Designing a minibinder for an ACT domain

The exposed edge of a β-strand offers backbone groups that can form hydrogen bonds, but water satisfies them too. A binder has to replace that water with well-aligned partners while fitting its side chains to the surface alongside. That is the problem posed by this target, an ACT domain-containing protein from Burkholderiaceae, where a strand edge lies beside a helix and many of the side chains are small or nonpolar.

Target sequence: MNSLTVITTDRTGLIAELSGLLATNGVNVAAMDGRAVGTNAILHIDVDNLSAAMAVLTRAGCQVMSDEVLTLQVENVPGALARVASELAEANLDIRMMRTVSRQPDSCIVTIATSDNAQAKRLLADRLV

Starting minibinder, 65 residues: MMRKLVFRVIVTKKVNGERITYDYEIERRSEDNIPVVVEELLEEVSEKVGGDITIREFEIHWEDE

The two are predicted to dock like this:
């Protein structure tokens, strides 16, 4: 199974809509979870066909990322990302990619890839979404 | 072919201006893929809570044991 992270605007019926699209396109789902973060929904979906799932969900208007990233919610204030970067550096973790994928008045959703994502998840557990 | 699904959901509902949180766990045996079952499970939760609910988080998976 392969994991996807899905970010989209939250709305009534979102989960049923995305599930229906996956089913209609023959994507087998082994597990899924989701949570509301600000005006967004963040979903994690385990699928058998990564390419098909990404294509379907991208056509539906979602931001879709494969495995190998952490998704964080951080404050939308100056220096918030620099502090995350400093915490990772102090733990001797390299940042391979860091990208803001949603920005709202109070918070940002950021994706990060590191040299050791398992350790980064433990370090940043209180901000994972 | 029937396997056990475990579904957990946290929803909120406004009651007299307050947000009330409900946390449910539902076990279901099914031979259908997760996406097919999700709508049934969400409808069941909506009926239990009543009114307009907001899904705060959910998780669903097959239980192997």
């Amino acid at each position: 199974m392969n994991s996807l992270t899905v970010i989209t605007t939250d709305r009534t019926g979102l989960i049923a809509e995305l599930s229906g699209l996956l089913a209609t396109n023959g994507v087998n789902v082994a597990a899924m979870d989701g949570r509301a973060v600000g005006t967004n929904a963040i979903l994690h979906i385990d699928v058998d066909n990564l390419s098909a799932a990404m294509a379907v969900l991208t056509r539906a208007g979602c931001q879709v990322m494969s495995d190998e990233v952490l998704t964080l919610q951080v404050e939308n204030v100056p220096g918030a990302l620099a502090r995350v970067a400093s915490e990772l550096a102090e733990a001797n973790l390299d940042i391979r990619m860091m990208r803001t994928v949603s920005r709202q008045p109070d918070s940002c959703i950021v994706t990060i890839a590191t040299s050791d994502n398992a350790q980064a998840k433990r370090l940043l557990a209180d901000r994972l979404v | 072919m029937m396997r056990k699904l475990v579904f957990r959901v946290i929803v909120t509902k406004k009651v007299n201006g307050e947000r009330i949180t409900y946390d449910y766990e539902i076990e279901r045996r099914s031979e259908d893929n997760i996406p097919v079952v999700v709508e049934e499970l969400l409808e069941e939760v909506s009926e239990k809570v009543g009114g307009d609910i907001t899904i705060r988080e959910f998780e669903i998976h097959w239980e192997d044991e």

All structures and binding outcomes here are computational estimates, and none has been measured.

In the starting model, the binder's third strand pairs with the target's strand: binder Arg56, Phe58 and Ile60 form backbone hydrogen bonds with target Ala36, Gly34 and Met32, respectively. The binder's first helix rests against target Ile15, Ser19, Val29 and Ala30, and binder Asn33, in the loop just before it, hydrogen-bonds to the backbone of target Val29. Each step modifies the working design, meaning the best so far, and is compared with it.

Step 1. What does M2L do, given that binder Met2 sits in a loop and has no lasting contact with the target? Result: The replacement is predicted to be tolerated, ranking about the same, and is not kept. Leu2 makes no steady contact either. Elsewhere, binder Val38 meets target Ile15 and binder Trp62 gains a backbone hydrogen bond with target Ala30, while binder residues 33 to 35 lose some contacts with target Val29 and Ala30. These shifts may offset one another.

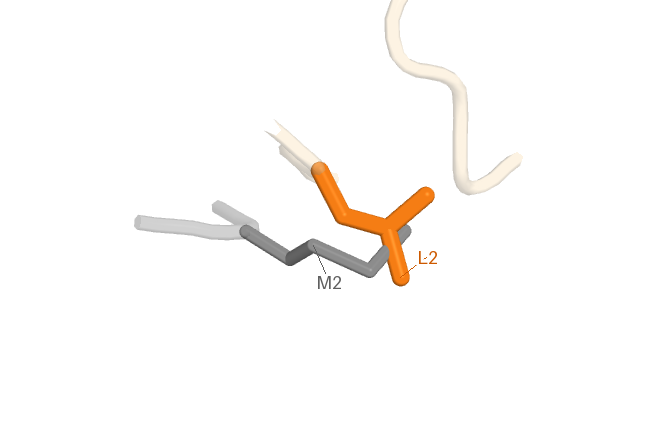
M2L, with no target residue near enough to draw; close-ups show the old side chain in gray, the new one in orange and target residues in blue. Only one of the repeated predictions is pictured each time, with dashes for its possible hydrogen bonds; only those that persist from model to model count as bonds in the text.

Step 2. Binder Ile60, in the third strand, lies against target Met32 and shares a backbone hydrogen bond with it. How does I60R fare? Result: It ranks far lower, and Ile60 stays. The binder can no longer be placed reliably, so its new contacts are unknown. A long, charged side chain probably suits the nonpolar methionine poorly compared with a strand-favoring isoleucine.

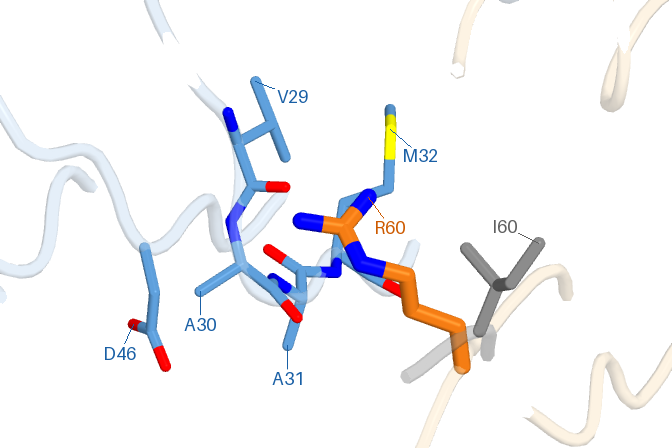
I60R, laid onto the earlier design's pose, with target Val29, Ala30, Ala31, Met32 and Asp46.

Step 3. Binder Thr54, earlier in the same strand, has no consistent partner on the target. What follows from T54R? Result: Computed binding goes up, and Arg54 enters the working design. It forms no steady contact either, so contacts do not explain the gain. A longer-range attraction to nearby target Asp10 is one possibility.

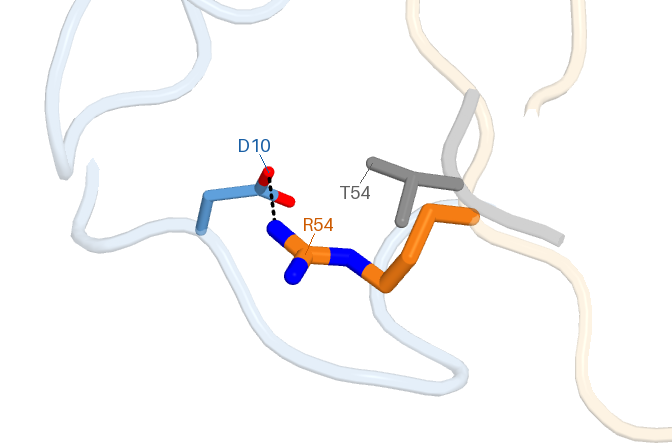
T54R with target Asp10.

Step 4. Binder Phe58 nestles among target Ile15, Met32, Asp33, Gly34 and Leu43, while binder His61, farther along the strand, only grazes target Ala30 and Ala31. What happens with F58Y + H61R? Result: The pair is predicted to be severely damaging and is dropped. No dependable bound arrangement emerges. Tyrosine's hydroxyl may be hard to bury in this largely nonpolar patch, but the arginine could also be responsible.

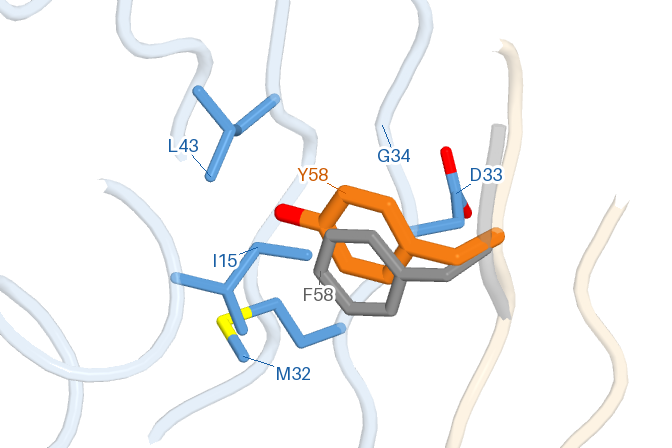
F58Y with target Ile15, Met32, Asp33, Gly34 and Leu43.

Step 5. In the binder's helix, Leu42 touches target Ile15, and in its third strand, Arg56 pairs through the backbone with target Ala36. Where does L42M + R56K rank? Result: It ranks lower, leaving the working design unchanged. The modelled complex is too uncertain to show new contacts. Methionine stays nonpolar and lysine stays positive, so shape or flexibility may matter, though the two effects cannot be separated.

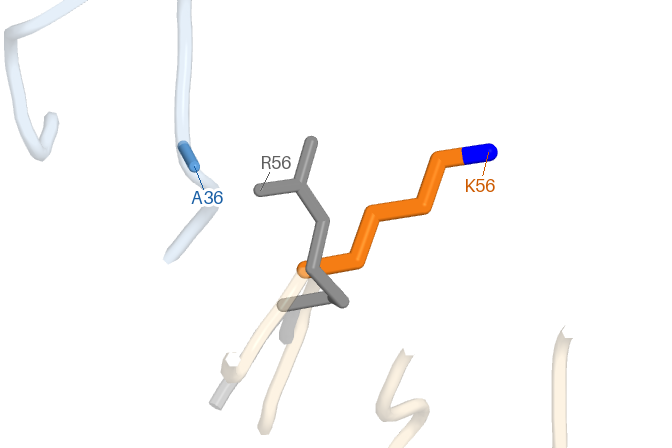
R56K with target Ala36.

Step 6. R56I + F58V puts β-branched residues in the binder's strand, where Arg56 bonds to target Ala36 and Phe58 covers the patch around target Ile15 and Met32. How does the design respond? Result: Computed binding goes down sharply, and neither replacement is kept. The prediction settles on no clear placement. Although both residues suit strands, valine may leave much of the ring's space empty; Ile56 may contribute too.

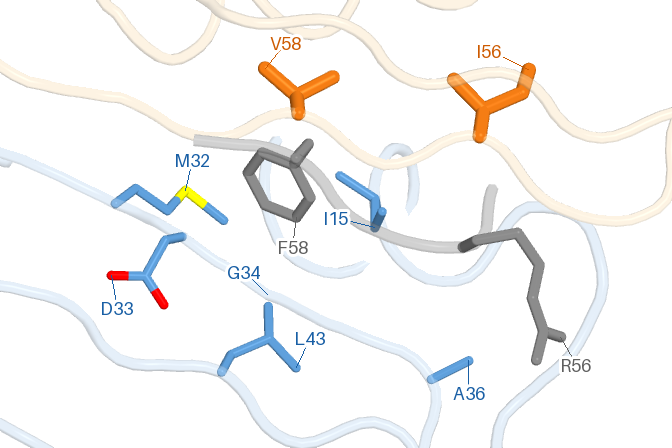
R56I + F58V, laid onto the earlier design's pose, with target Ile15, Met32, Asp33, Gly34, Ala36 and Leu43.

Step 7. What does L42W do where binder Leu42 meets target Ile15? Result: The variant ranks far lower, so Leu42 remains. Its position on the target is unresolved. Tryptophan is nonpolar but much bulkier, and it probably does not fit between the two helices.

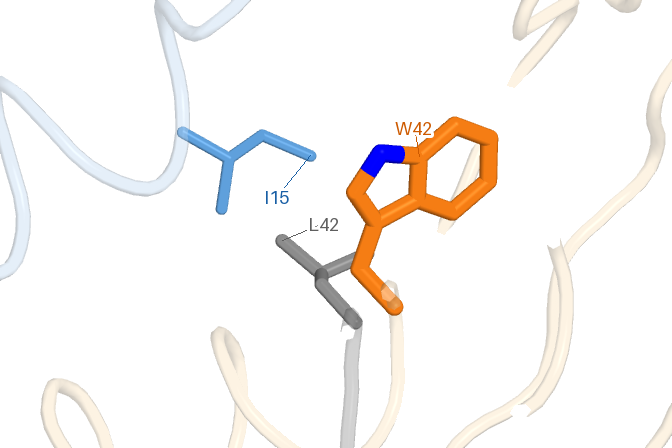
L42W with target Ile15.

Step 8. Binder Glu57, in the pairing strand, lies against target Arg35. What is the effect of E57A? Result: It is predicted to be advantageous and is carried forward. Ala57 still touches target Arg35, so the contacts give no clear reason. The glutamate shows packing but no salt bridge in the model, which suggests that its charge may not repay the cost of being partly shielded from water.

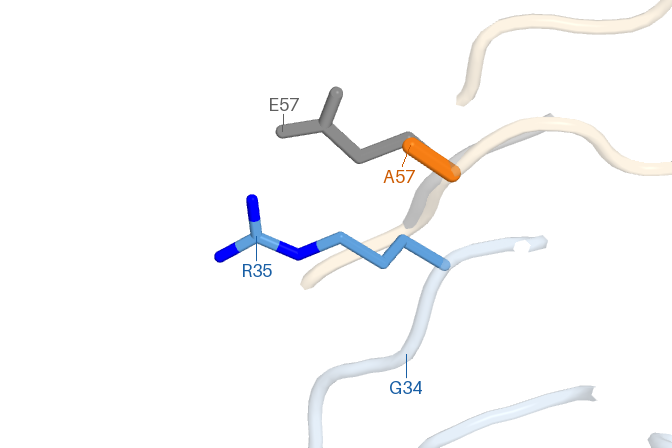
E57A with target Gly34 and Arg35.

Step 9. Near the start of the binder's helix, Pro35 now touches target Ser19, Leu22, Ala23 and Val29, while binder Arg56 still bonds to target Ala36. What comes of P35Y + R56N? Result: The pair ranks far lower and is set aside. Asn56 keeps the backbone bond, but Tyr35 lies against target Ala16, Ser19 and Gly20. Binder Asn33 loses its hydrogen bonds to target Val27 and Val29, and binder Ile34 leaves target Ala30, although binder His61 gains contact with target Ala31. The large ring may displace this end of the helix, but it is not tested alone.

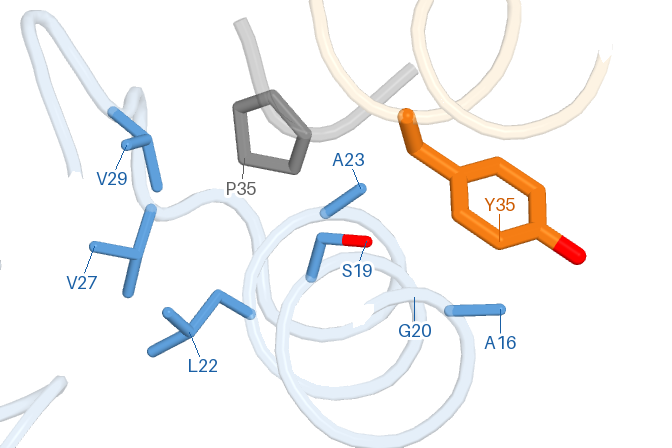
P35Y with target Ala16, Ser19, Gly20, Leu22, Ala23, Val27 and Val29.

Step 10. Binder Asn33 reaches from its loop to the backbone of target Val27 and Val29, and binder Phe58 sits against target Ile15, Met32 and their neighbors. How does N33H + F58I compare? Result: Computed binding goes down steeply, and the working design stands. There is no trustworthy model of the new contacts. Histidine may miss asparagine's hydrogen-bond geometry, isoleucine may fill the ring's space poorly, or both.

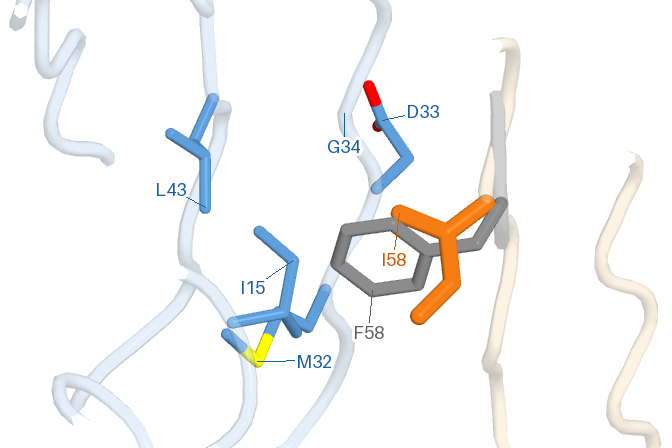
F58I, laid onto the earlier design's pose, with target Ile15, Met32, Asp33, Gly34 and Leu43.

Step 11. What happens when P35A replaces the binder proline that contacts target Ser19, Leu22, Ala23 and Val29? Result: The variant ranks higher and becomes the working design. Ala35 retains these partners except Leu22, and binder Glu39 now touches target Ala16. A small, helix-favoring residue may let the two helices settle together more comfortably.

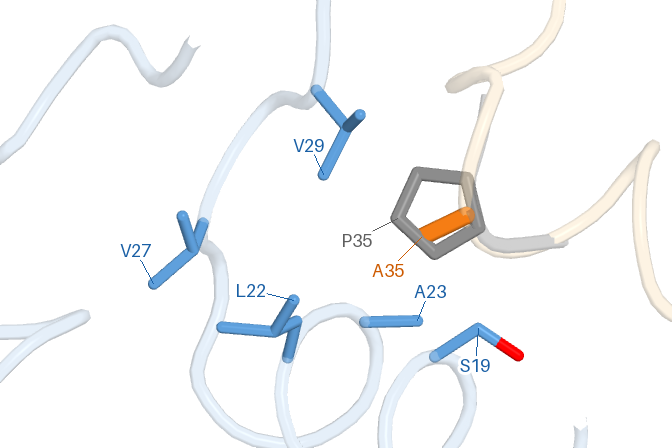
P35A with target Ser19, Leu22, Ala23, Val27 and Val29.

Step 12. Binder Ile34, at the head of the helix, rests on target Val29 and Ala30. How does its isomer fare in I34L? Result: The replacement is predicted to be strongly damaging and is not adopted. Leu34 holds target Val29 but loses Ala30, and binder Asn33 loses its bonds to target Val27 and Val29 along with its contact with Asn28. In this sequence context, moving the side chain's branch seems to unsettle the adjoining loop.

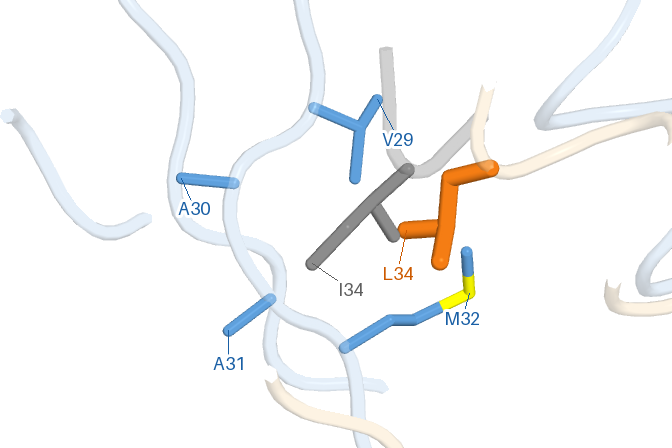
I34L with target Val29, Ala30, Ala31 and Met32.

Step 13. Binder Val38, in the helix, only brushes target Ile15 and Ser19. What does the extra carbon of V38L bring? Result: The design ranks far lower, and Val38 is retained. No reliable picture of the complex remains. A light contact need not mean spare room, and leucine may push the helices apart.

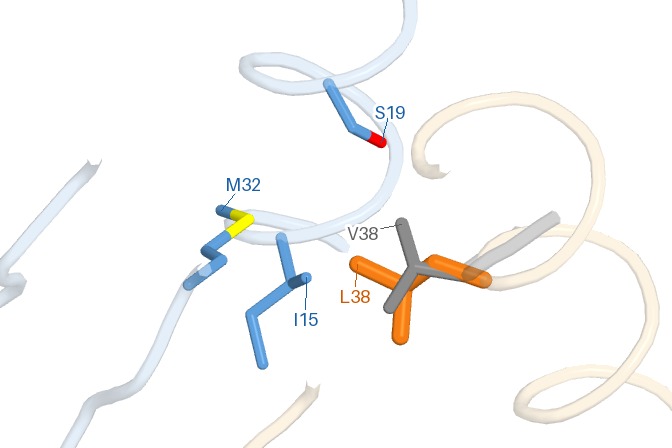
V38L, laid onto the earlier design's pose, with target Ile15, Ser19 and Met32.

Step 14. In the binder's helix, Ile34 touches target Val29 and Ala30, and Glu39 touches target Ala16. Where does I34L + E39I rank? Result: It ranks higher, and both replacements join the working design. Leu34 keeps both partners and adds a backbone hydrogen bond with target Val29, while Ile39 lies against target Ala16 and Ser19. Since I34L alone ranks far lower, Ile39 makes the difference when Leu34 is present, perhaps because its nonpolar packing holds the helix in a position that suits leucine. How E39I would fare alone is unknown.

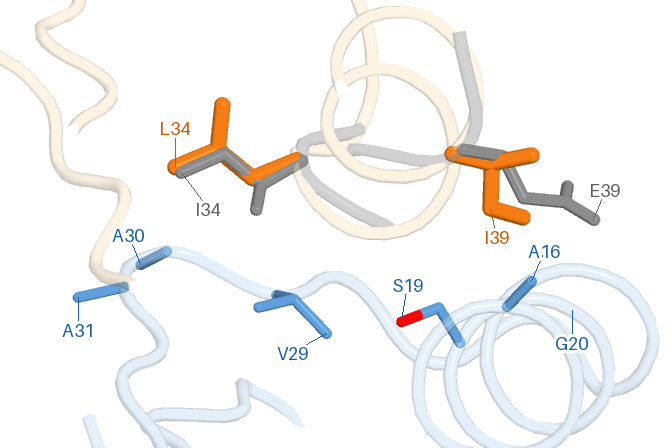
I34L + E39I with target Ala16, Ser19, Gly20, Val29, Ala30 and Ala31.

Step 15. Binder Ile55, in the third strand, leans on target Ile15. What follows from I55V? Result: Computed binding is essentially unchanged, and the working design keeps Ile55. Val55 still reaches target Ile15, suggesting that the extra carbon adds little.

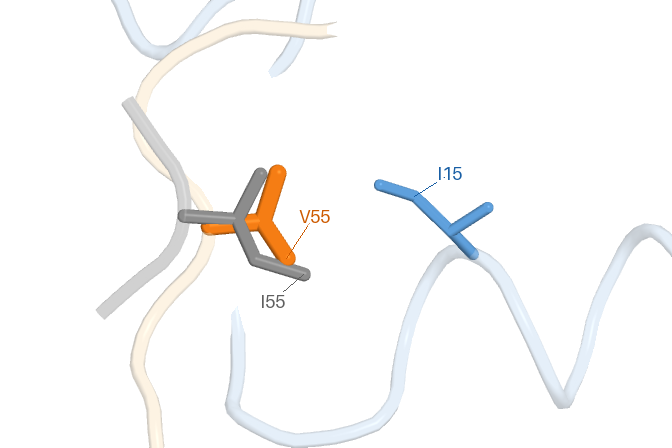
I55V with target Ile15.

Step 16. Binder Met2 still has no steady target contact from its loop. How does M2L fare in the present working design? Result: It again ranks about level and is not kept. Leu2 finds no lasting partner, as expected for a position outside the interface.

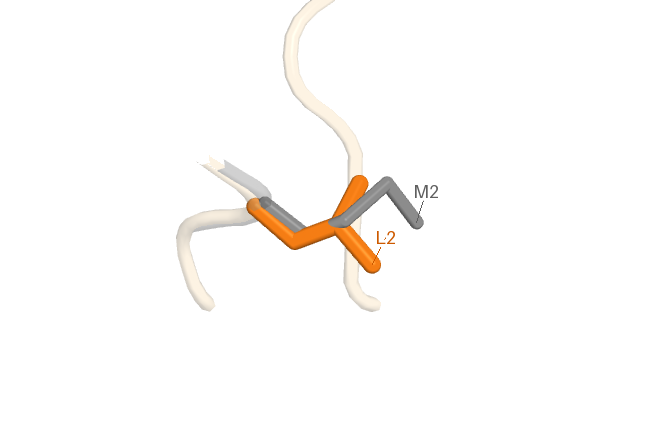
M2L, with no target residue close enough to be shown.

The best design overall is the one from step 14, carrying I34L + P35A + E39I + T54R + E57A. It ranks far higher than the start, and its interface is predicted with confidence.

Final sequence: MMRKLVFRVIVTKKVNGERITYDYEIERRSEDNLAVVVIELLEEVSEKVGGDIRIRAFEIHWEDE

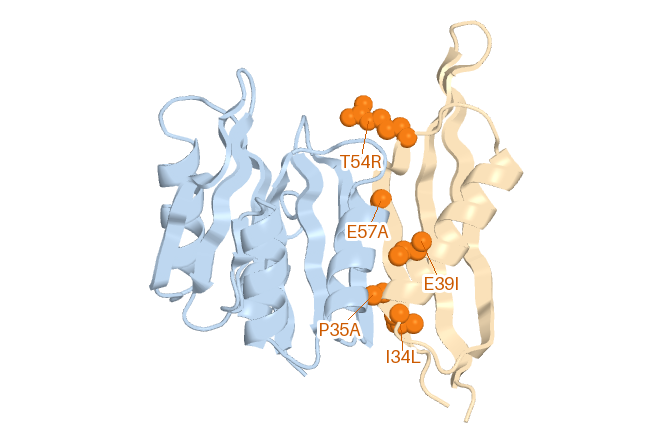
The whole final complex, with the target in pale blue, the binder in pale orange and side chains that differ from the start as orange spheres.

The predictions favor a binder that extends the target's sheet, with positions 56, 58 and 60 bonding through their backbones to target Ala36, Gly34 and Met32. On that binder strand they favor phenylalanine at 58, over the target's nonpolar Ile15, Met32 and Leu43, although every alternative is tested alongside another replacement. They also prefer isoleucine to arginine at 60, alanine to glutamate at 57 and arginine to threonine at 54, while 55 accepts isoleucine or valine.

On the binder's helix, the predictions favor closely sized nonpolar side chains: alanine at 35, valine at 38, leucine at 42, and leucine at 34 together with isoleucine at 39. Just ahead of the helix, they favor keeping binder Asn33 bonded to the backbone of target Val27 and Val29. They argue against extra bulk at binder positions 38 and 42, and probably 35, against a long charged side chain beside target Met32, and against introducing binder Leu34 without Ile39.